The starting design is a 65-residue minibinder that lays two helices against a type II toxin-antitoxin system HicA family toxin from Halobacteria.

Target: MTYADFSGREIVKALRSKRYRPIGRTGSHVKLRYEHPETDEVRIVTVPLTDANHISQDTYRSIAAQCGADDFDAWCTWIADNC

Starting design: LVRLYRDKERRFNRYSPQAERLLREAERRGDKELVQALIDEHEKHFDAFERFEEGFNRIMALLNQ

A model of the two together, with the target as the first chain:
Amino acid sequence: MTYADFSGREIVKALRSKRYRPIGRTGSHVKLRYEHPETDEVRIVTVPLTDANHISQDTYRSIAAQCGADDFDAWCTWIADNC
Amino acid sequence: LVRLYRDKERRFNRYSPQAERLLREAERRGDKELVQALIDEHEKHFDAFERFEEGFNRIMALLNQ
């Protein structure tokens, strides 16, 4: 069972390294927009900019789903490699 | 220092939602060039505020040692 322990800023850094661009921030939440370079698919992902100890595992799984990830373990590895 | 941070935070919090509304309108019109320009501009503001916030948090951590 995969356990994620990334801060929101680590998640944002990883996402921004992979074509996600910040398009809004309300309080402690940042909204990022991904546009696929070939298909023009657009994804919107919202990330809480908090310490890892304030982010639930359900929230991590929700962020991964918003990224279009079908495999949470793979998503966590991907974040870890790029944060 | 805290007052300066609060002023910058208020300005960014007013700007960022308005920029998002303009972005959604540009998307509705299919104006791809405007979409990219709005994202580019917001990203500059986002990065500037993030750098300031990082410096502020570092200073506050030192003052609390």
């Amino acid at each position: 069972m995969t356990y994620a322990d990334f801060s929101g800023r680590e998640i944002v850094k990883a996402l921004r390294s992979k074509r996600y661009r910040p398009i809004g921030r309300t309080g402690s939440h940042v909204k990022l927009r991904y546009e696929h370079p070939e298909t023009d698919e657009v994804r919107i992902v919202t990330v809480p900019l908090t310490d890892a100890n304030h982010i639930s595992q359900d929230t991590y799984r929700s962020i991964a789903a918003q990224c279009g990830a079908d495999d949470f373990d793979a998503w966590c590895t991907w974040i870890a490699d790029n944060c | 220092l805290v007052r300066l941070y609060r002023d910058k935070e208020r300005r960014f919090n007013r700007y960022s939602p308005q920029a998002e509304r303009l972005l959604r309108e540009a998307e509705r019109r299919g104006d791809k060039e405007l979409v990219q320009a709005l994202i580019d501009e917001h990203e500059k503001h986002f990065d500037a505020f993030e750098r300031f916030e990082e410096g502020f948090n570092r200073i506050m951590a030192l003052l609390n040692q």

The binder's helices cover a target strand running from Arg21 to Arg25, along with neighboring strands and the helical residues Arg9 and Arg16. This surface is rich in positive charge, which the binder meets mostly with acidic side chains, while nonpolar ones rest around the target's Pro22 and Ile23. All structures and outcomes here come from computed models and their interface scores, not from measurements.

## Trial 1: Glu53 to serine

Serine goes in place of Glu53, which sits on the binder's second helix and forms salt bridges with the target's Arg9 and Arg25. The score is about level with that of the parent, the best design so far, so the mutation is dropped. Serine makes no lasting contact, but the binder's Glu50 pairs with the same arginines and may cover the loss.

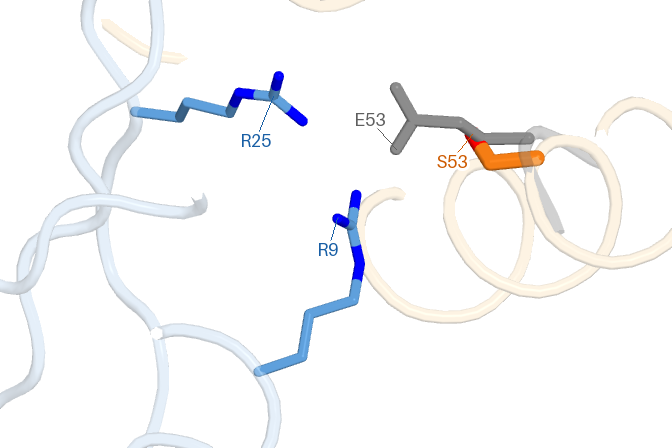
Serine in place of Glu53 near Arg9 and Arg25, with the old side chain in gray, the new one in orange and target residues in blue. These views use one predicted model apiece and draw its polar contacts as dashes; the text counts only contacts that most of the models share.

## Trial 2: Glu20 to arginine

On the first helix, Glu20 lies against the target's Lys31 and pairs with its charge. With arginine in its place, predicted binding is essentially unchanged, and the parent stays. The arginine rests on the target's Ile23 instead, perhaps trading a dispensable salt bridge for some nonpolar contact.

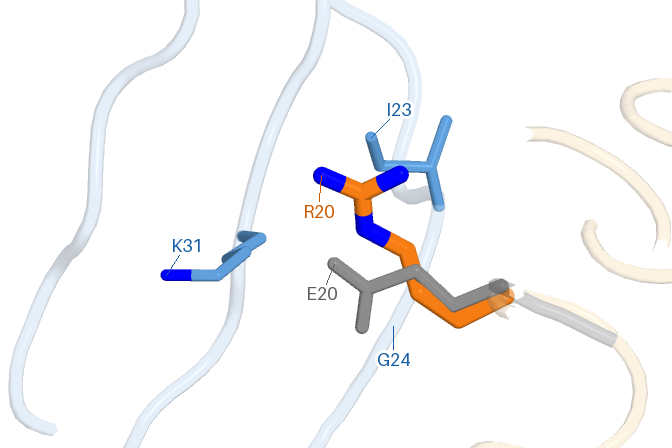
Arginine in place of Glu20, with the target's Ile23, Gly24 and Lys31.

## Trial 3: Ile39 to aspartate

Aspartate takes the place of Ile39, a second-helix residue nestled against the target's Arg21, Ile23 and Arg33. The result is inferior by the score and is set aside. Aspartate only grazes Arg21, and the binder shifts, losing the links made by its Ser16 and Glu20 while forming others. Despite the nearby arginines, this spot appears to need nonpolar bulk more than negative charge.

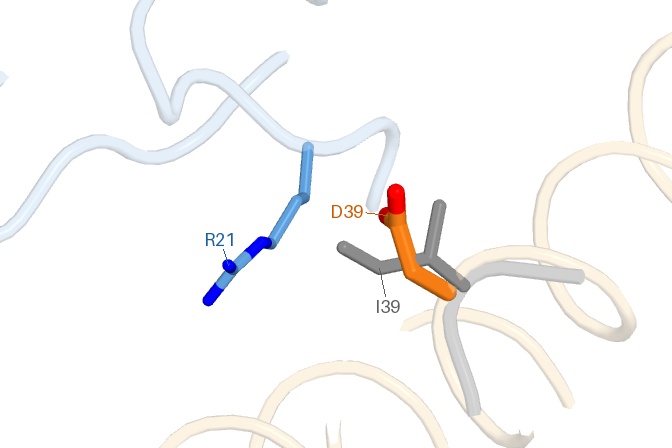
Aspartate in place of Ile39 beside the target's Arg21, with the old binder overlaid on the new pose.

## Trial 4: Glu43 to valine

Glu43, on the second helix, bridges the target's Arg16 and Arg21 and touches Pro22. Putting valine in its place gives what is expected to be a weaker binder, so glutamate stays. Valine still meets Pro22 but cannot pair with either arginine, which likely explains the drop.

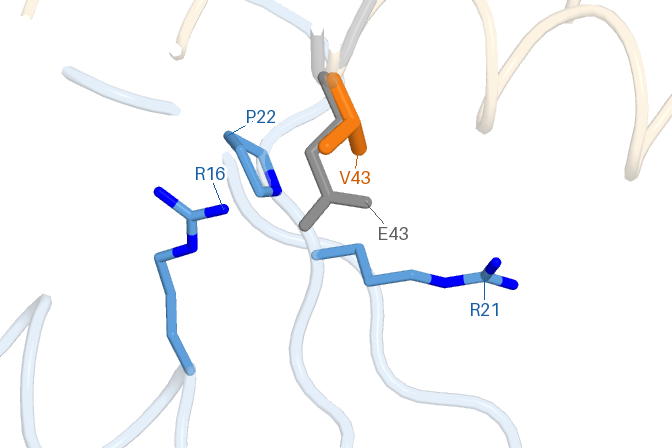
Valine in place of Glu43, with the target's Arg16, Arg21 and Pro22.

## Trial 5: His42 to tyrosine

Tyrosine goes in place of His42, which hydrogen-bonds from the second helix to the backbone of the target's Pro22 and lies over Ile23 and Gly24. This design is superior by the score and becomes the parent. The tyrosine covers Pro22, Ile23 and Gly24 and hydrogen-bonds to the backbone of Arg25, while the binder's Glu43 settles against Arg21. A longer aromatic side chain with a polar tip seems well suited to this strand, where glycine leaves the backbone accessible.

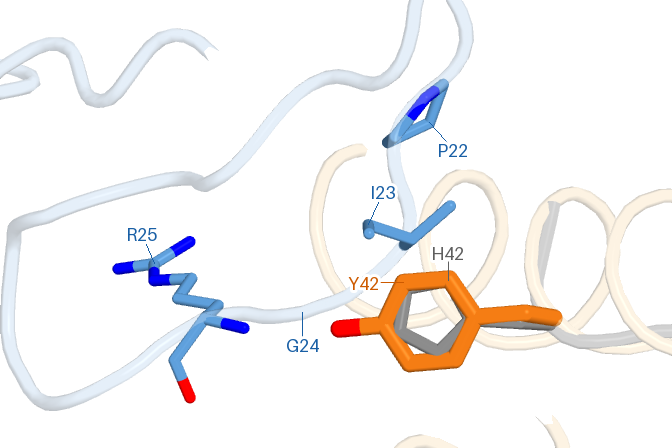
Tyrosine in place of His42, with the target's Pro22, Ile23, Gly24 and Arg25.

## Trial 6: Leu23 to arginine

The binder's Leu23, on the first helix, leans on the target's Ile23. Arginine in its place makes little difference to the score and is not kept. It still contacts Ile23, probably through its long carbon stem, and bringing its charge close to the target's Arg33 carries no evident net cost.

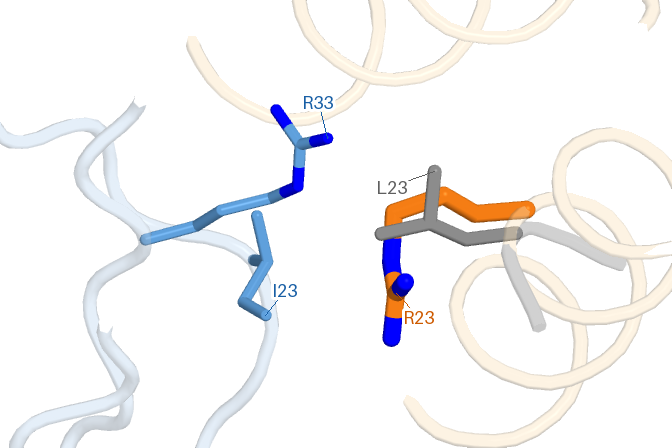
Arginine in place of Leu23, with the target's Ile23 and Arg33.

## Trial 7: Glu27 to aspartate

Aspartate replaces Glu27, the first helix's salt-bridge partner for the target's Arg33. Expected binding is about the same, so the parent stands. The shorter acid still reaches Arg33, although the binder's Ile39 loses touch with that residue. Either length of acid appears to serve.

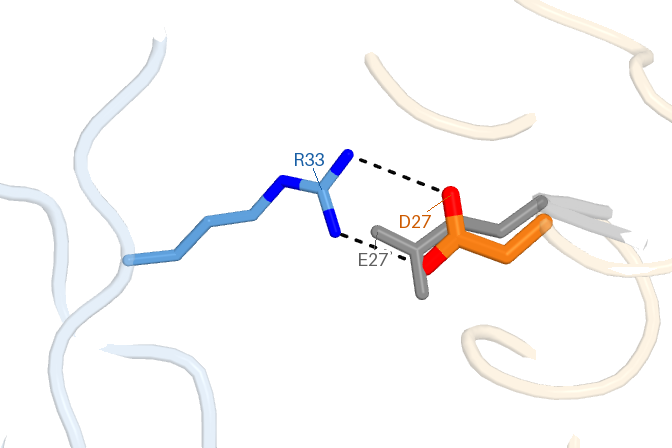
Aspartate in place of Glu27, with the target's Arg33.

## Trial 8: Ser16 to glycine

Ser16, on the first helix, hydrogen-bonds to the backbone of the target's Arg25. With glycine in its place, the design is expected to bind more weakly and is discarded. Glycine holds no stable contact, and the binder's Glu43 no longer lies against Arg21. The missing hydroxyl is a likely cause, though glycine may also loosen the helix.

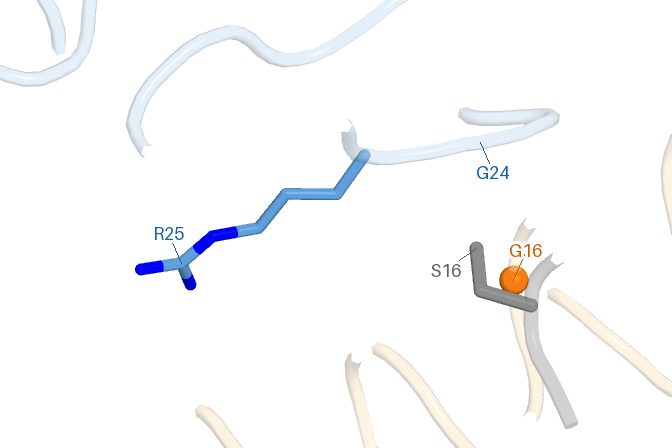
Glycine in place of Ser16, with the target's Gly24 and Arg25.

## Trial 9: Glu50 to valine

Valine goes in place of Glu50, which pairs from the second helix with the target's Arg9 and Arg25. The design is expected to be a stronger binder and becomes the parent, carrying Tyr42 with it. Valine only brushes the target's Arg25 and Leu49, and the binder's Glu53 lets go of Arg9, which pairs with Glu54 in this design. These contacts do not readily explain the gain, though thinning a crowded cluster of acids may help.

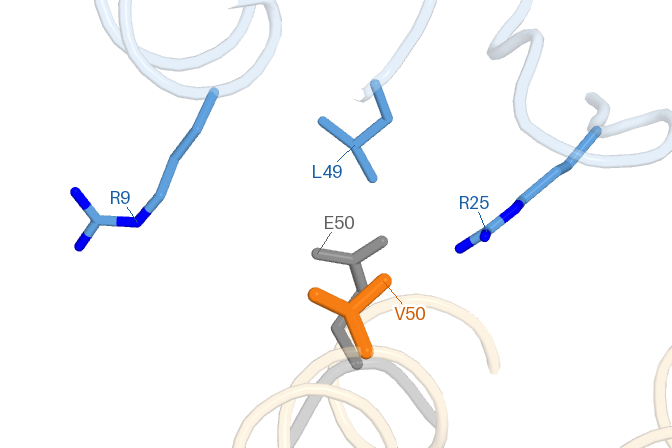
Valine in place of Glu50, with the target's Arg9, Arg25 and Leu49.

## Trial 10: Glu27 to alanine

Alanine takes the place of Glu27, the partner of the target's Arg33. By the score, the design is inferior to the parent, which is retained. Alanine has no regular contact with the target. Since aspartate was tolerated, the negative charge is probably what counts here.

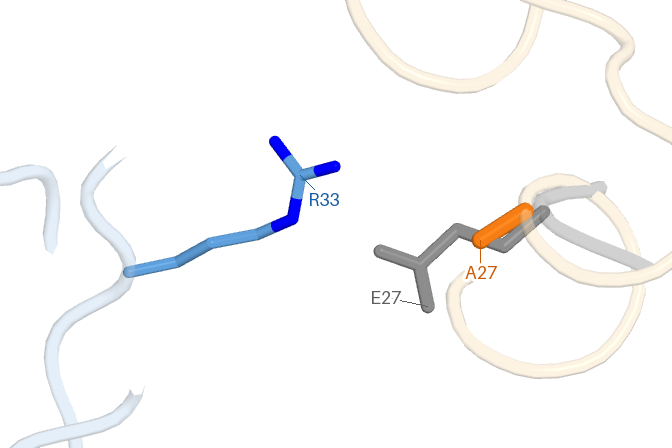
Alanine in place of Glu27, with the target's Arg33.

## Trial 11: Phe46 to glutamine

Phe46, on the second helix, rests on the target's Pro22 and Val30. Glutamine in its place yields what is expected to be a much weaker binder, and it is rejected. The new side chain merely skims Pro22, Gly24, Arg25 and Val30. A flexible polar group seems a poor substitute for a broad ring on this nonpolar patch.

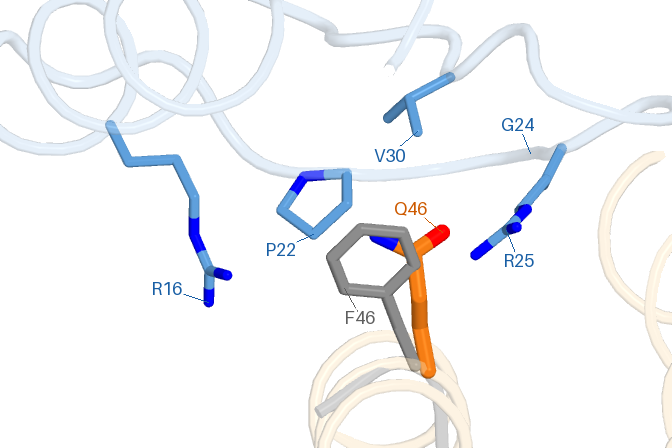
Glutamine in place of Phe46, with the target's Arg16, Pro22, Gly24, Arg25 and Val30.

## Trial 12: Glu27 to tryptophan

Tryptophan goes in place of Glu27 and its salt bridge to the target's Arg33. The outcome is far inferior by the score, and glutamate remains. The ring lies against the target's Glu35 and Val42, while the binder's Ser16 loses its hydrogen bond and Glu43 its close fit against Arg21. Like alanine, tryptophan lacks the charge, and its bulk may also disturb the wider interface.

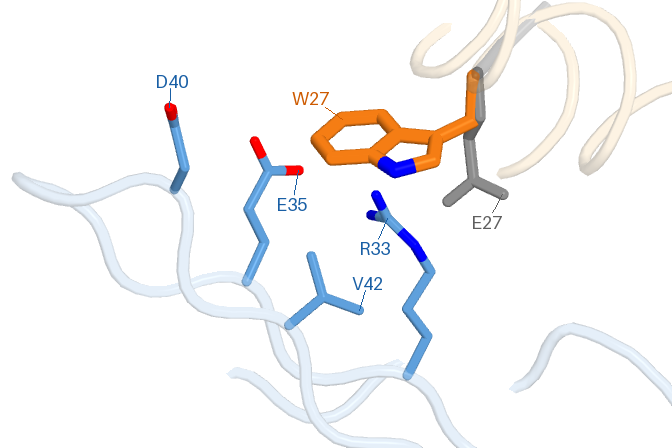
Tryptophan in place of Glu27, with the target's Arg33, Glu35, Asp40 and Val42.

## Trial 13: Phe46 to glutamate

Glutamate replaces Phe46, whose ring covers the target's Pro22 and Val30. A much weaker binder is expected, so the parent is unchanged. Glutamate touches Pro22 and pairs with Arg25 but leaves Val30. The binder's Tyr42 loses its hydrogen bond, and the nearby salt bridges reshuffle. As with glutamine, losing the nonpolar ring is the likely problem, and a new charge pair does not make up for it.

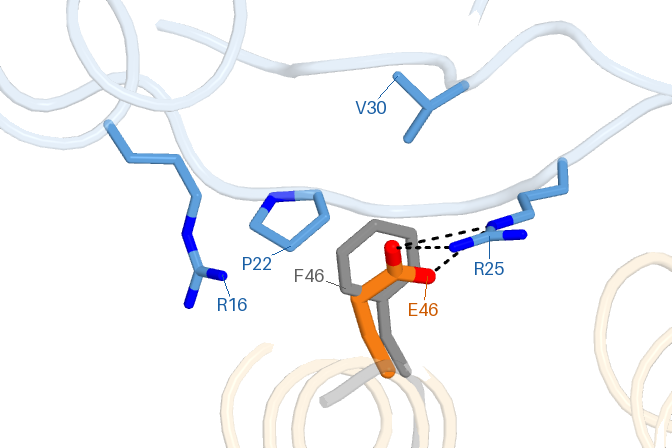
Glutamate in place of Phe46, with the target's Arg16, Pro22, Arg25 and Val30.

## Trial 14: Leu23 to alanine

Alanine goes in place of the binder's Leu23, which touches the target's Ile23. The design comes out inferior by the score and is not carried forward. Alanine falls short of the target. Given that arginine was tolerated, this position seems to need enough length to reach Ile23.

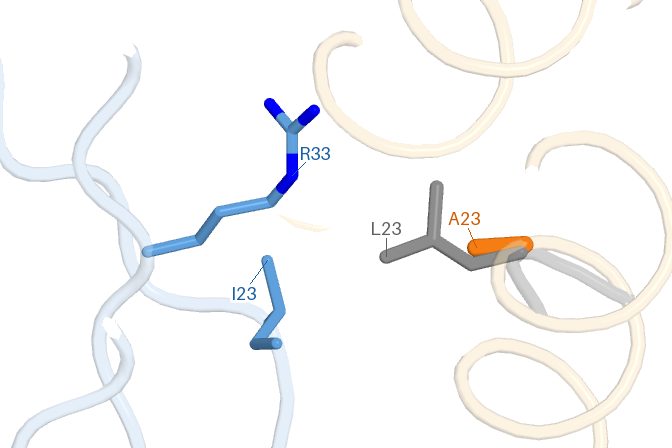
Alanine in place of Leu23, with the target's Ile23 and Arg33.

## Trial 15: Glu43 to tryptophan

Glu43 pairs with the target's Arg16 and Arg21 and sits close against Arg21 and Pro22. Tryptophan in its place is expected to make a far weaker binder, and the parent stays. The ring touches the target's Val12, Arg16, Tyr20, Arg21, Pro22 and Leu32 and hydrogen-bonds to the Tyr20 backbone. However, the binder shifts, breaking contacts made by its Ser16, Glu20 and Leu23. Tryptophan gives up the salt bridges just as valine did, and making room for it probably adds to the cost.

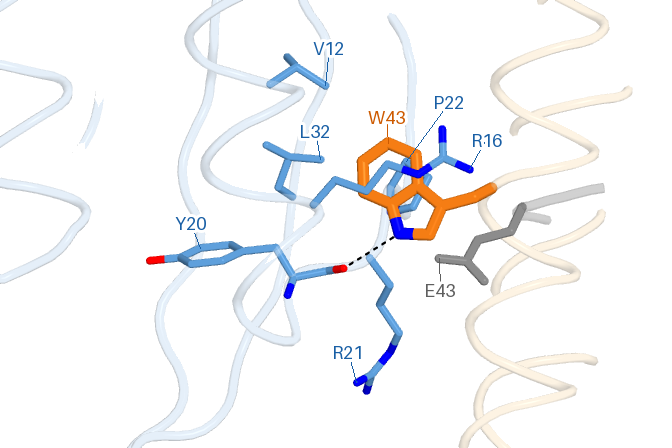
Tryptophan in place of Glu43, with the target's Val12, Arg16, Tyr20, Arg21, Pro22 and Leu32.

## Trial 16: Lys32 to arginine

Arginine takes the place of Lys32, which pairs from the second helix with the target's Asp40. The score hardly moves, and lysine is kept. Arginine reaches the target's Glu35 as well as Asp40, but the added pairing seems to be worth little, perhaps because it is exposed to water.

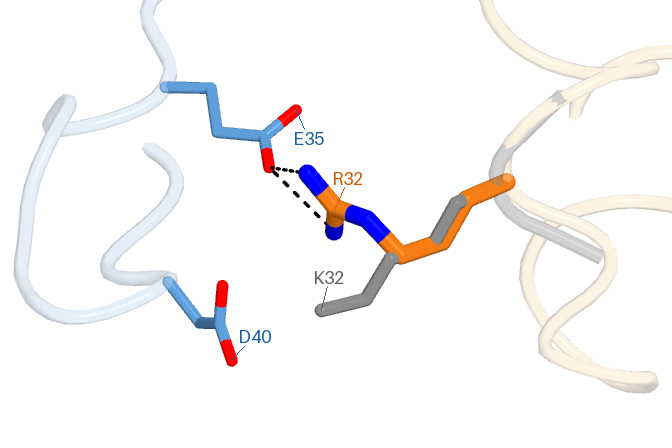
Arginine in place of Lys32, with the target's Glu35 and Asp40.

## What the target wants

The best design is the one from trial 9, with tyrosine in place of His42 and valine in place of Glu50. It is far superior to the start by the score, and its interface is predicted with confidence.

Final design: LVRLYRDKERRFNRYSPQAERLLREAERRGDKELVQALIDEYEKHFDAFVRFEEGFNRIMALLNQ

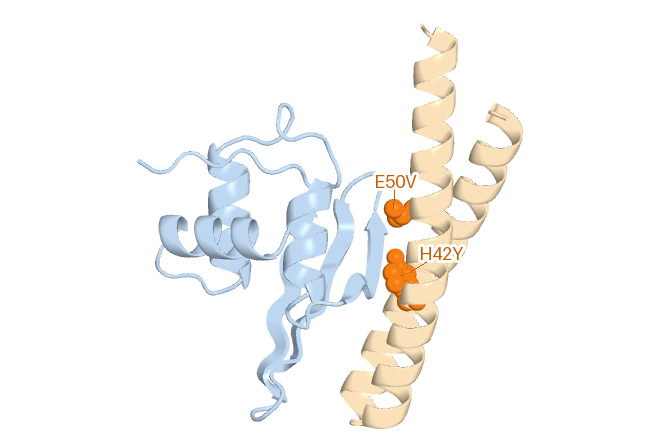
The whole final complex, with the target in pale blue, the binder in pale orange and the side chains that differ from the start as orange spheres.

The predictions favor a largely nonpolar center over the target's Pro22, Ile23 and Val30. On the binder, that means phenylalanine at 46, isoleucine at 39 and a side chain at 23 long enough to reach the target. Tyrosine at 42 and serine at 16 add hydrogen bonds to the backbone of the target's Arg25.

Around this center, the models favor selectively placed acids: glutamate at binder position 43 for the target's Arg16 and Arg21, and glutamate or aspartate at 27 for Arg33. Other charge pairs look less important, since positions 20 and 53 tolerate losing theirs, an extra one at 32 brings no clear gain, and 50 does better with valine.

The predictions argue against polar replacements for Phe46, aspartate at 39, trimming Ser16 or Leu23, and exchanging the acids at 27 or 43 for uncharged side chains, above all tryptophan. On this target, new contacts do not appear to pay when they cost the ones that hold the binder in place.